Interviewer: The target is a Nudix hydrolase domain-containing protein from Candidatus Woesebacteria, with this sequence: MGEGKTKKPLKREFSAGGVVFKRVKVLWLIIKPTGTDRWQLPKGKIDEGESSEKTAVREVEEEGGIRAKVIQKIGSEQFFFFFEGNRILKTVLFYLMEYISGNPKNHDKEVSESIFLDFNEALDKLTFKNEKEILKKAKELFERPVPSESWHLPL

The starting design is a 91-residue minibinder: KELSPEKRKEFMEIVEEEIQLFKKSIQKNGLDDEDILNAALSVIGLIFKNILTKEGQEKIKKAIKKLHPDYQEQVKGMFEYLIEIKEELLQ

Backbone model:
Amino acid sequence: MGEGKTKKPLKREFSAGGVVFKRVKVLWLIIKPTGTDRWQLPKGKIDEGESSEKTAVREVEEEGGIRAKVIQKIGSEQFFFFFEGNRILKTVLFYLMEYISGNPKNHDKEVSESIFLDFNEALDKLTFKNEKEILKKAKELFERPVPSESWHLPL
Amino acid sequence: KELSPEKRKEFMEIVEEEIQLFKKSIQKNGLDDEDILNAALSVIGLIFKNILTKEGQEKIKKAIKKLHPDYQEQVKGMFEYLIEIKEELLQ
Repeated sequence: MGEGKTKKPLKREFSAGGVVFKRVKVLWLIIKPTGTDRWQLPKGKIDEGESSEKTAVREVEEEGGIRAKVIQKIGSEQFFFFFEGNRILKTVLFYLMEYISGNPKNHDKEVSESIFLDFNEALDKLTFKNEKEILKKAKELFERPVPSESWHLPL
Repeated sequence: KELSPEKRKEFMEIVEEEIQLFKKSIQKNGLDDEDILNAALSVIGLIFKNILTKEGQEKIKKAIKKLHPDYQEQVKGMFEYLIEIKEELLQ
């Protein structure tokens, strides 16, 4: 129990998501959760025993309706808020991901729309400041040269 | 019924700290609309100034109801948490 302090312990939540690009005409995946006016990147809570990379792949498939592979980590974001009397710090890990297969219309019921858009359209439609910044970072990473096989430089 | 001066000071220090953490979060991660964000920040300021009295708490509740739905839920959550802390200090 707490040491006589009035503040409640900080609860930590972890999520992972993906910024998915399609290579033929460079397009970026965004989704609209059912019952909202919001556009966002696909993401969700990391299940017990699941890696953040596997979570990103799974959430992209569930919410985005498509299969994609992880290219590299983009970064993380943190949110501080209150819910049901708890102080919550939520961390979301985002991965740059390349489309493999599937149709965005195959999204699950928690999403009402899943769509590939060009960068400027996706950027304009995204609702939250932090996800716009994540998309910008994703595009920057997408445009960098790939290191040669003789160099394994982690990112 | 009322907090002792020492517990009142402790409570208001908690209020100030939680407000600063929350403000930083919504300024960085909130809706991309400055007018809607600034309205939320203004109501958070009302919480700091008015949370100690029942009349002030009613003023806060009314102000929360006028916020954009996404901020309304978040600011209400913070307000309710802080009231719970106040009640624990009264015990």

How does it sit on the target?

Designer: The structures and all changes in binding are computed, with nothing measured. The binder's first and fourth helices cover a target strand rich in phenylalanine: Leu21 and Ser25 lie against the target's Phe80, and Phe22, Met78 and Tyr81 against its Phe82. The binder loop from Asn29 to Asp32 runs along the target's Thr127 to Asn130. Salt bridges link binder carboxylates to the target's Lys7, Lys8, Arg38, Arg87, Lys129 and Lys132. Each trial is compared with the parent, the best design so far.

Interviewer: What does Glu17 to Gln do in the first helix?

Designer: It is predicted to weaken binding. The salt bridge to the target's Lys7 becomes a neutral hydrogen bond, and contacts from the binder's Ile14 and Glu34 also go. That lysine probably prefers a charged partner.

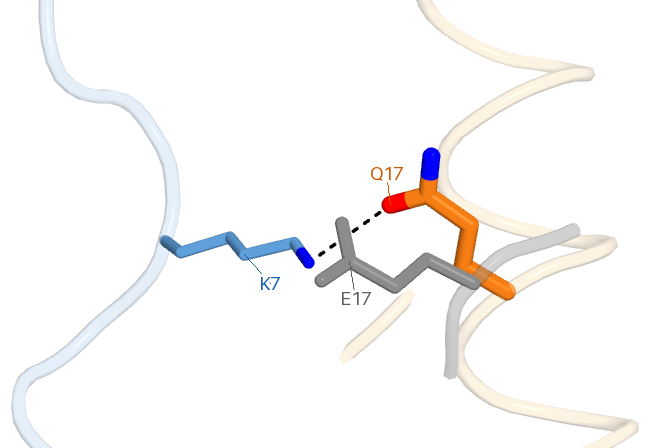
Glu17 to Gln beside the target's Lys7, with the old side chain gray, the new one orange and target residues blue. In every panel, a dashed line is a polar contact in that particular model; the text counts only contacts that most of the models share.

Interviewer: And Lys28 to Met?

Designer: The model makes this variant less likely to bind. Either side chain only grazes the target's Lys129 and Asn130, so local contacts explain little. Farther off, the binder's Glu34 and Leu89 lose their hold.

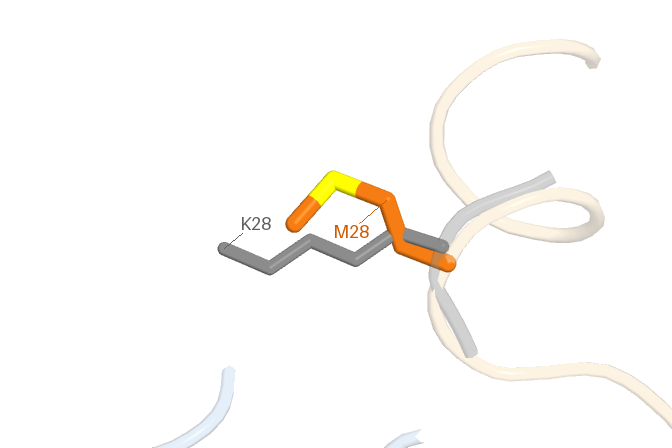
Lys28 to Met, with no target residue near enough to draw.

Interviewer: What about His68 to Asp, in a loop?

Designer: It is predicted to be harmless, with no gain either. Histidine has no lasting target contact, while aspartate pairs with the target's Arg38. A new salt bridge may only repay the cost of pulling its charges away from water.

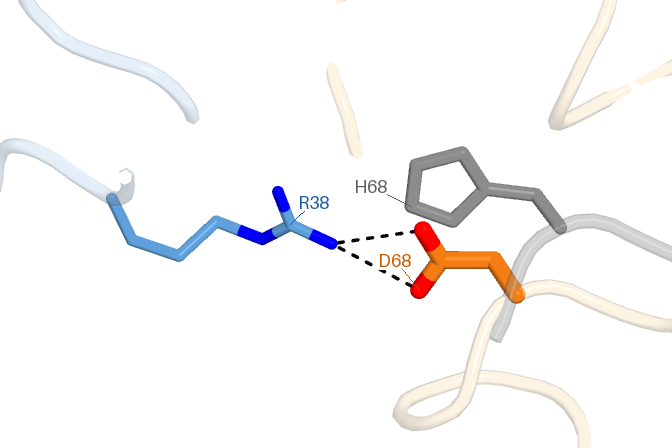
His68 to Asp with the target's Arg38.

Interviewer: Suppose Phe22 to Asn, Gln27 to Asn, Asn29 to Phe and Asp32 to Glu come together.

Designer: The predicted effect is strongly negative, and the binder cannot be placed reliably. In the parent, Phe22 rests on the target's Phe82, while Gln27, Asn29 and Asp32 hydrogen-bond to its Lys129, Gln78 and Thr127. Both nonpolar packing and loop geometry could suffer, but no single mutation can be blamed.

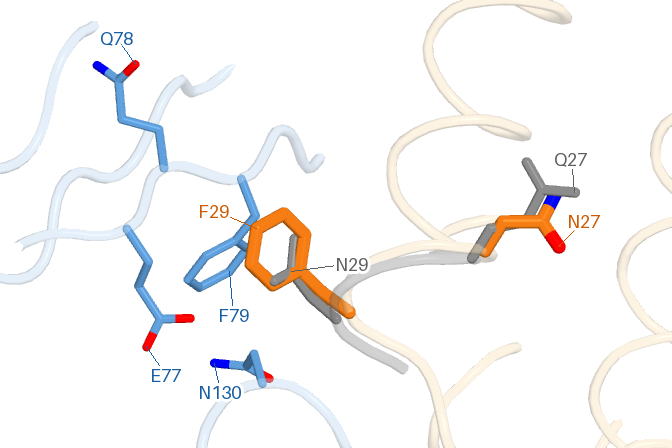
Asn29 to Phe and Gln27 to Asn, with the target's Glu77, Gln78, Phe79 and Asn130.

Interviewer: How does Thr53 to Ser fare?

Designer: Predicted binding is essentially unchanged. Neither residue keeps contact with the target from this loop. The binder's Glu34 again loses its salt bridge to the target's Lys129, which suggests that pairing is dispensable.

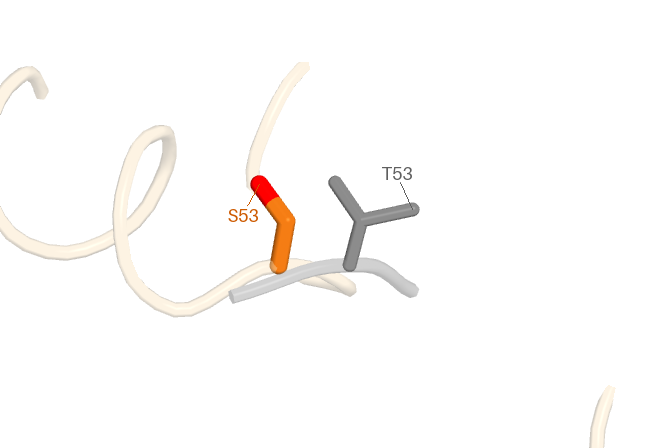
Thr53 to Ser, with no target residue close enough to show.

Interviewer: What happens with Tyr81 to Lys, in the fourth helix?

Designer: The design is far less likely to bind, by the model, and its position becomes uncertain. Tyrosine hydrogen-bonds to the backbone of the target's Lys8 and nestles against Lys8, Phe82, Gly85 and Arg87. Lysine gives up the ring and would put positive charge beside two positive target residues.

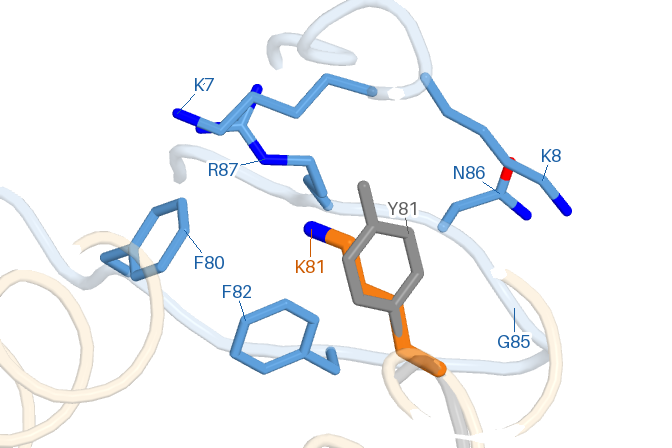
Tyr81 to Lys laid onto the parent's pose, with the target's Lys7, Lys8, Phe80, Phe82, Gly85, Asn86 and Arg87.

Interviewer: And Tyr81 to Phe, along with Ile14 to Leu, Leu21 to Ile and Glu34 to Thr?

Designer: That set is predicted to be very harmful, leaving no trustworthy pose. Phenylalanine lacks the hydroxyl for bonding to the target's Lys8. The other mutations reshape side chains that touch the target's Thr6, Lys7 and Phe80, and remove the charge facing its Lys129. Their effects cannot be separated.

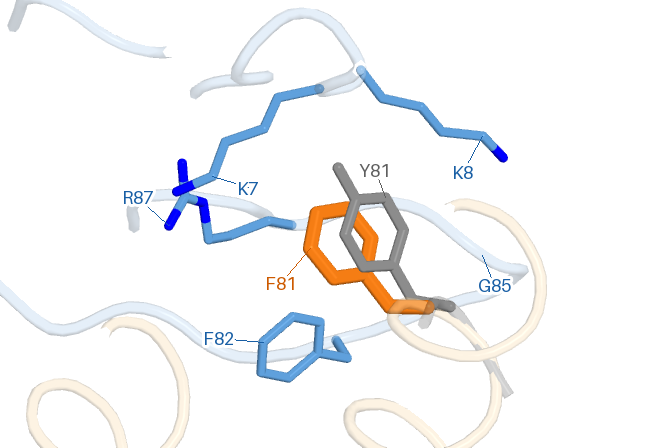
Tyr81 to Phe with the target's Lys7, Lys8, Phe82, Gly85 and Arg87.

Interviewer: What comes of Asp70 to Glu?

Designer: This variant is predicted to bind more tightly and becomes the parent. Both residues form a salt bridge with the target's Arg38, and the binder's Glu34 loses its own, so the contacts offer no clear reason. The extra methylene may give a more comfortable reach, and glutamate generally suits helices better.

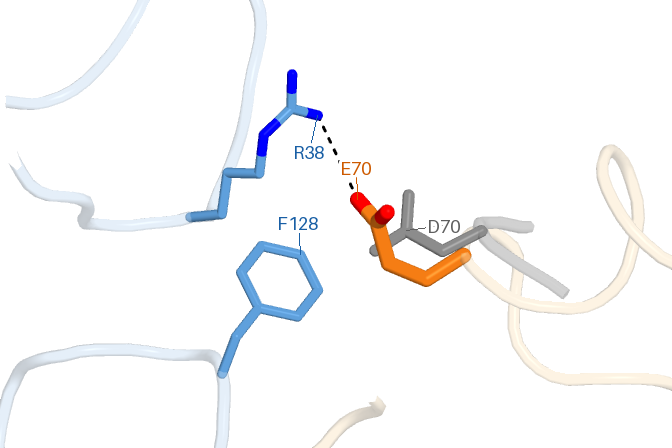
Asp70 to Glu with the target's Arg38 and Phe128.

Interviewer: How about Leu31 to Pro, in the interface loop?

Designer: Its predicted effect is negative. Leucine touches the target's Phe128, proline touches Thr127 too, and the binder's Phe22 now reaches the target's Phe81. Those added contacts do not account for the decline.

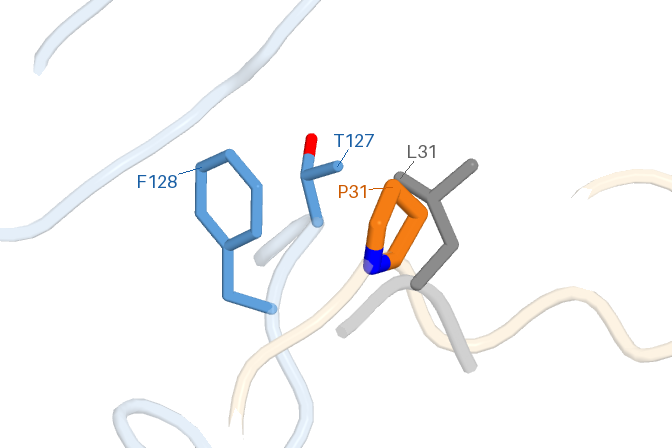
Leu31 to Pro with the target's Thr127 and Phe128.

Interviewer: And Ile26 to Leu?

Designer: The model expects much weaker binding. Isoleucine only brushes the target's Lys129, leucine has no stable contact, and the binder's Glu34 even regains its salt bridge. The interface hardly explains such a drop; isoleucine's shape may support the binder's own packing near the loop.

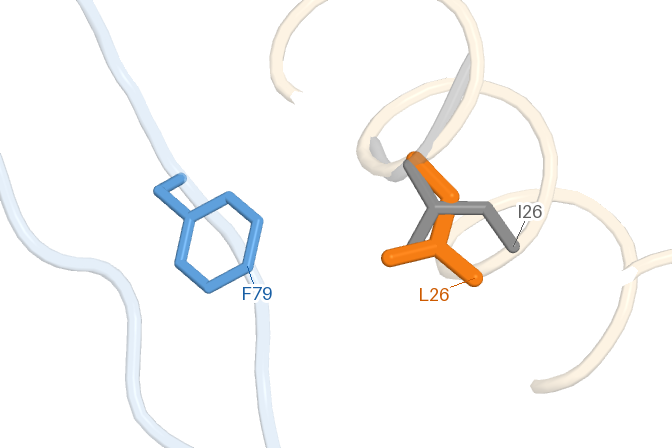
Ile26 to Leu with the target's Phe79.

Interviewer: What does Leu21 to Val do?

Designer: It is predicted to do serious harm. Valine still meets the target's Phe80, but the binder's Ser25 stops packing on that ring, and its Glu10 and Ile85 let go of the target's Thr6. A shorter, β-branched side chain may change how the helix sits.

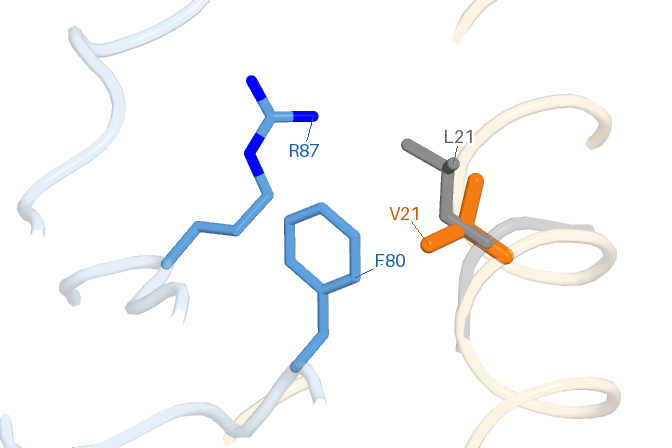
Leu21 to Val with the target's Phe80 and Arg87.

Interviewer: What if Leu31 to Pro is combined with Gln74 to Lys, Met78 to Leu and Lys86 to Arg?

Designer: Together they are predicted to be helpful, and all four carry forward. Proline again spans the target's Thr127 and Phe128, and Leu78 takes over methionine's contact with its Phe82. Positions 74 and 86 have no settled target contact before or after, and the binder's Ile14 and Glu18 lose some contact with the target's Lys7. Since proline alone is unfavorable, the gain presumably depends on its companions, though none is isolated.

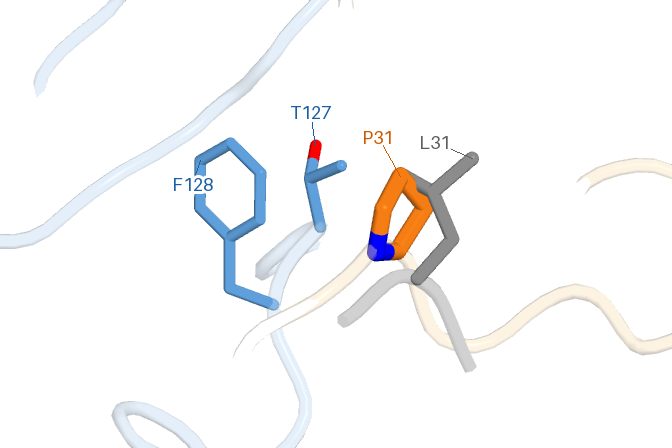
Leu31 to Pro in the combined variant, with the target's Thr127 and Phe128.

Interviewer: What about Glu70 to Phe?

Designer: By the model, the design is more likely to bind, and it becomes the parent. Glutamate pairs with the target's Arg38 and by now also touches its Phe128. Phenylalanine gives up the salt bridge and packs against both Phe79 and Phe128 of the target. The binder's Ser25 and Lys74 also reach the target's Phe79, and Lys74 its Phe81. Covering these rings seems worth more than the charge pair.

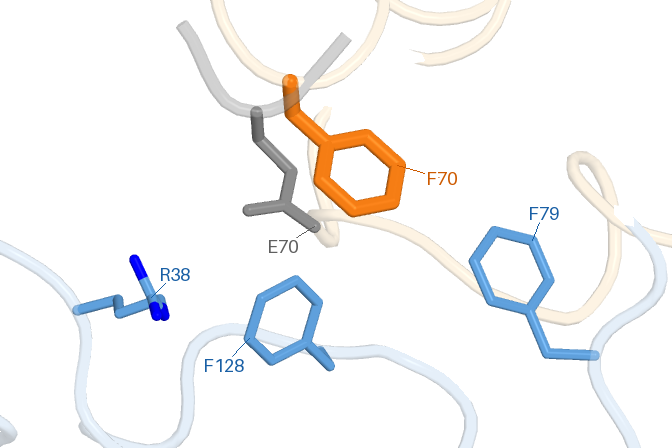
Glu70 to Phe with the target's Arg38, Phe79 and Phe128.

Interviewer: And Phe22 to Leu, with Phe70 to Asp, Lys74 to Gln and Leu78 to Met?

Designer: Binding is predicted to be far weaker. Leu22 leaves the target's Phe81 and Phe82 and only skims Phe80. The other mutations restore starting residues: Asp70 trades ring packing for the target's Arg38, Gln74 keeps only its Phe79, and Met78 stays on its Phe82. The binder's Glu18 regains a salt bridge, but the combined loss of aromatic coverage probably outweighs it.

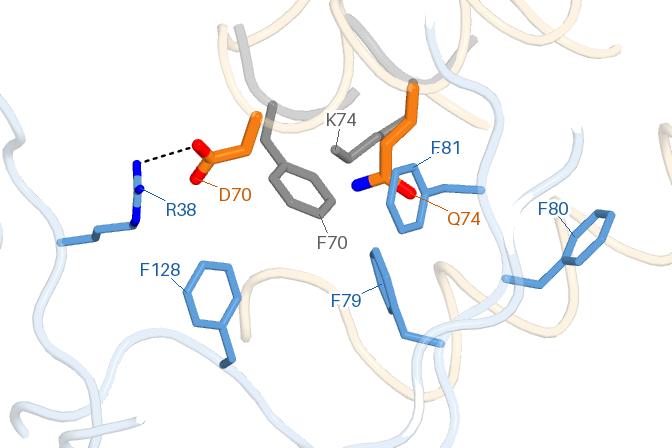
Phe70 to Asp and Lys74 to Gln, with the target's Arg38, Phe79, Phe80, Phe81 and Phe128.

Interviewer: How do Glu13 to Trp, Leu78 to Phe, Tyr81 to His and Glu84 to Phe fare together?

Designer: The predicted effect is sharply negative, with no dependable placement. Glu13 has no regular target contact, but Leu78 and Tyr81 cover the target's Phe82, and Glu84 pairs with its Lys8. Crowding, the missing tyrosine or the lost charge could each contribute.

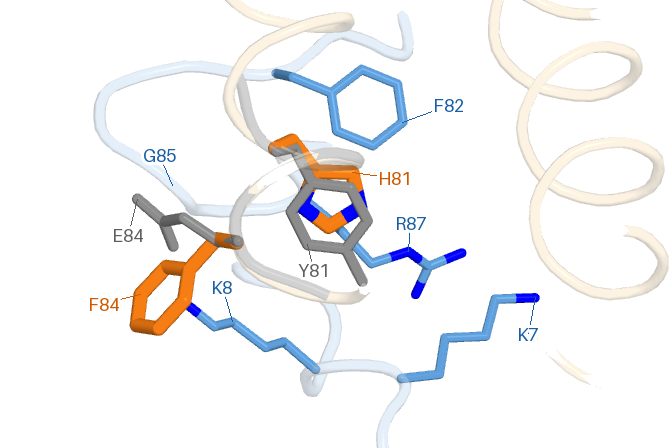
Tyr81 to His and Glu84 to Phe laid onto the parent's pose, with the target's Lys7, Lys8, Phe82, Gly85 and Arg87.

Interviewer: And Tyr81 to Gln by itself?

Designer: It is predicted to bind much more weakly. Glutamine touches only the target's Phe82, losing Lys8, Gly85, Arg87 and the backbone hydrogen bond. As glutamine is neutral, charge repulsion cannot be the whole story here; tyrosine's ring and reach appear to matter.

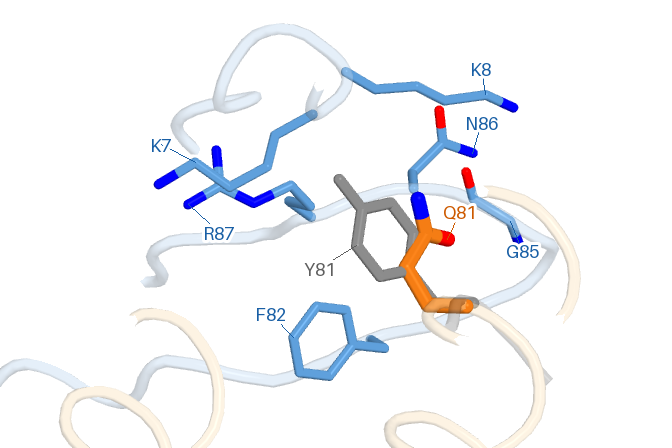
Tyr81 to Gln with the target's Lys7, Lys8, Phe82, Gly85, Asn86 and Arg87.

Interviewer: Which design is best overall?

Designer: The one carrying Leu31 to Pro, Asp70 to Phe, Gln74 to Lys, Met78 to Leu and Lys86 to Arg. The model is confident of its interface and finds it far more likely to bind than the start. Its sequence is: KELSPEKRKEFMEIVEEEIQLFKKSIQKNGPDDEDILNAALSVIGLIFKNILTKEGQEKIKKAIKKLHPFYQEKVKGLFEYLIEIREELLQ

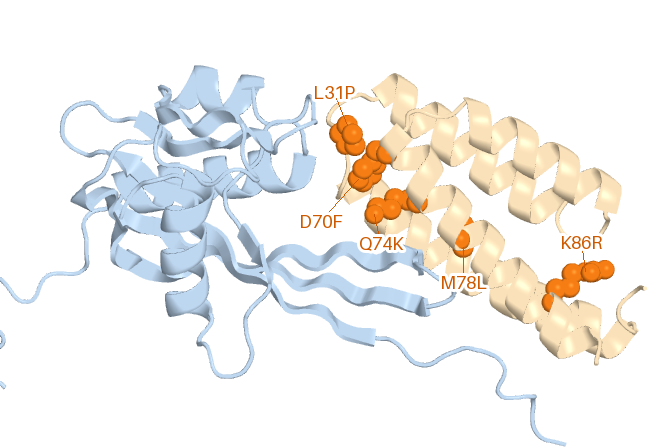
The final complex, with the target pale blue, the binder pale orange and side chains that differ from the start as orange spheres.

Interviewer: So what does this target want from a binder?

Designer: The predictions favor covering its phenylalanines. On the binder, that means leucine at 21 against Phe80, phenylalanine at 70 against Phe79 and Phe128, and tyrosine at 81 against Phe82, bonded to the Lys8 backbone. Binder Phe22, Lys74 and Leu78 add to that cover, though none is tested alone. The predictions also favor keeping the binder's Glu17 opposite the target's Lys7, along with Ile26 and Lys28, while the loop from 29 to 32 holds its backbone hydrogen bonds in the best design.

They argue against replacing the binder's Tyr81, shortening Leu21 or introducing Pro31 by itself. Near the target's Arg38, they give little reason to add a salt bridge, and favor aromatic packing instead.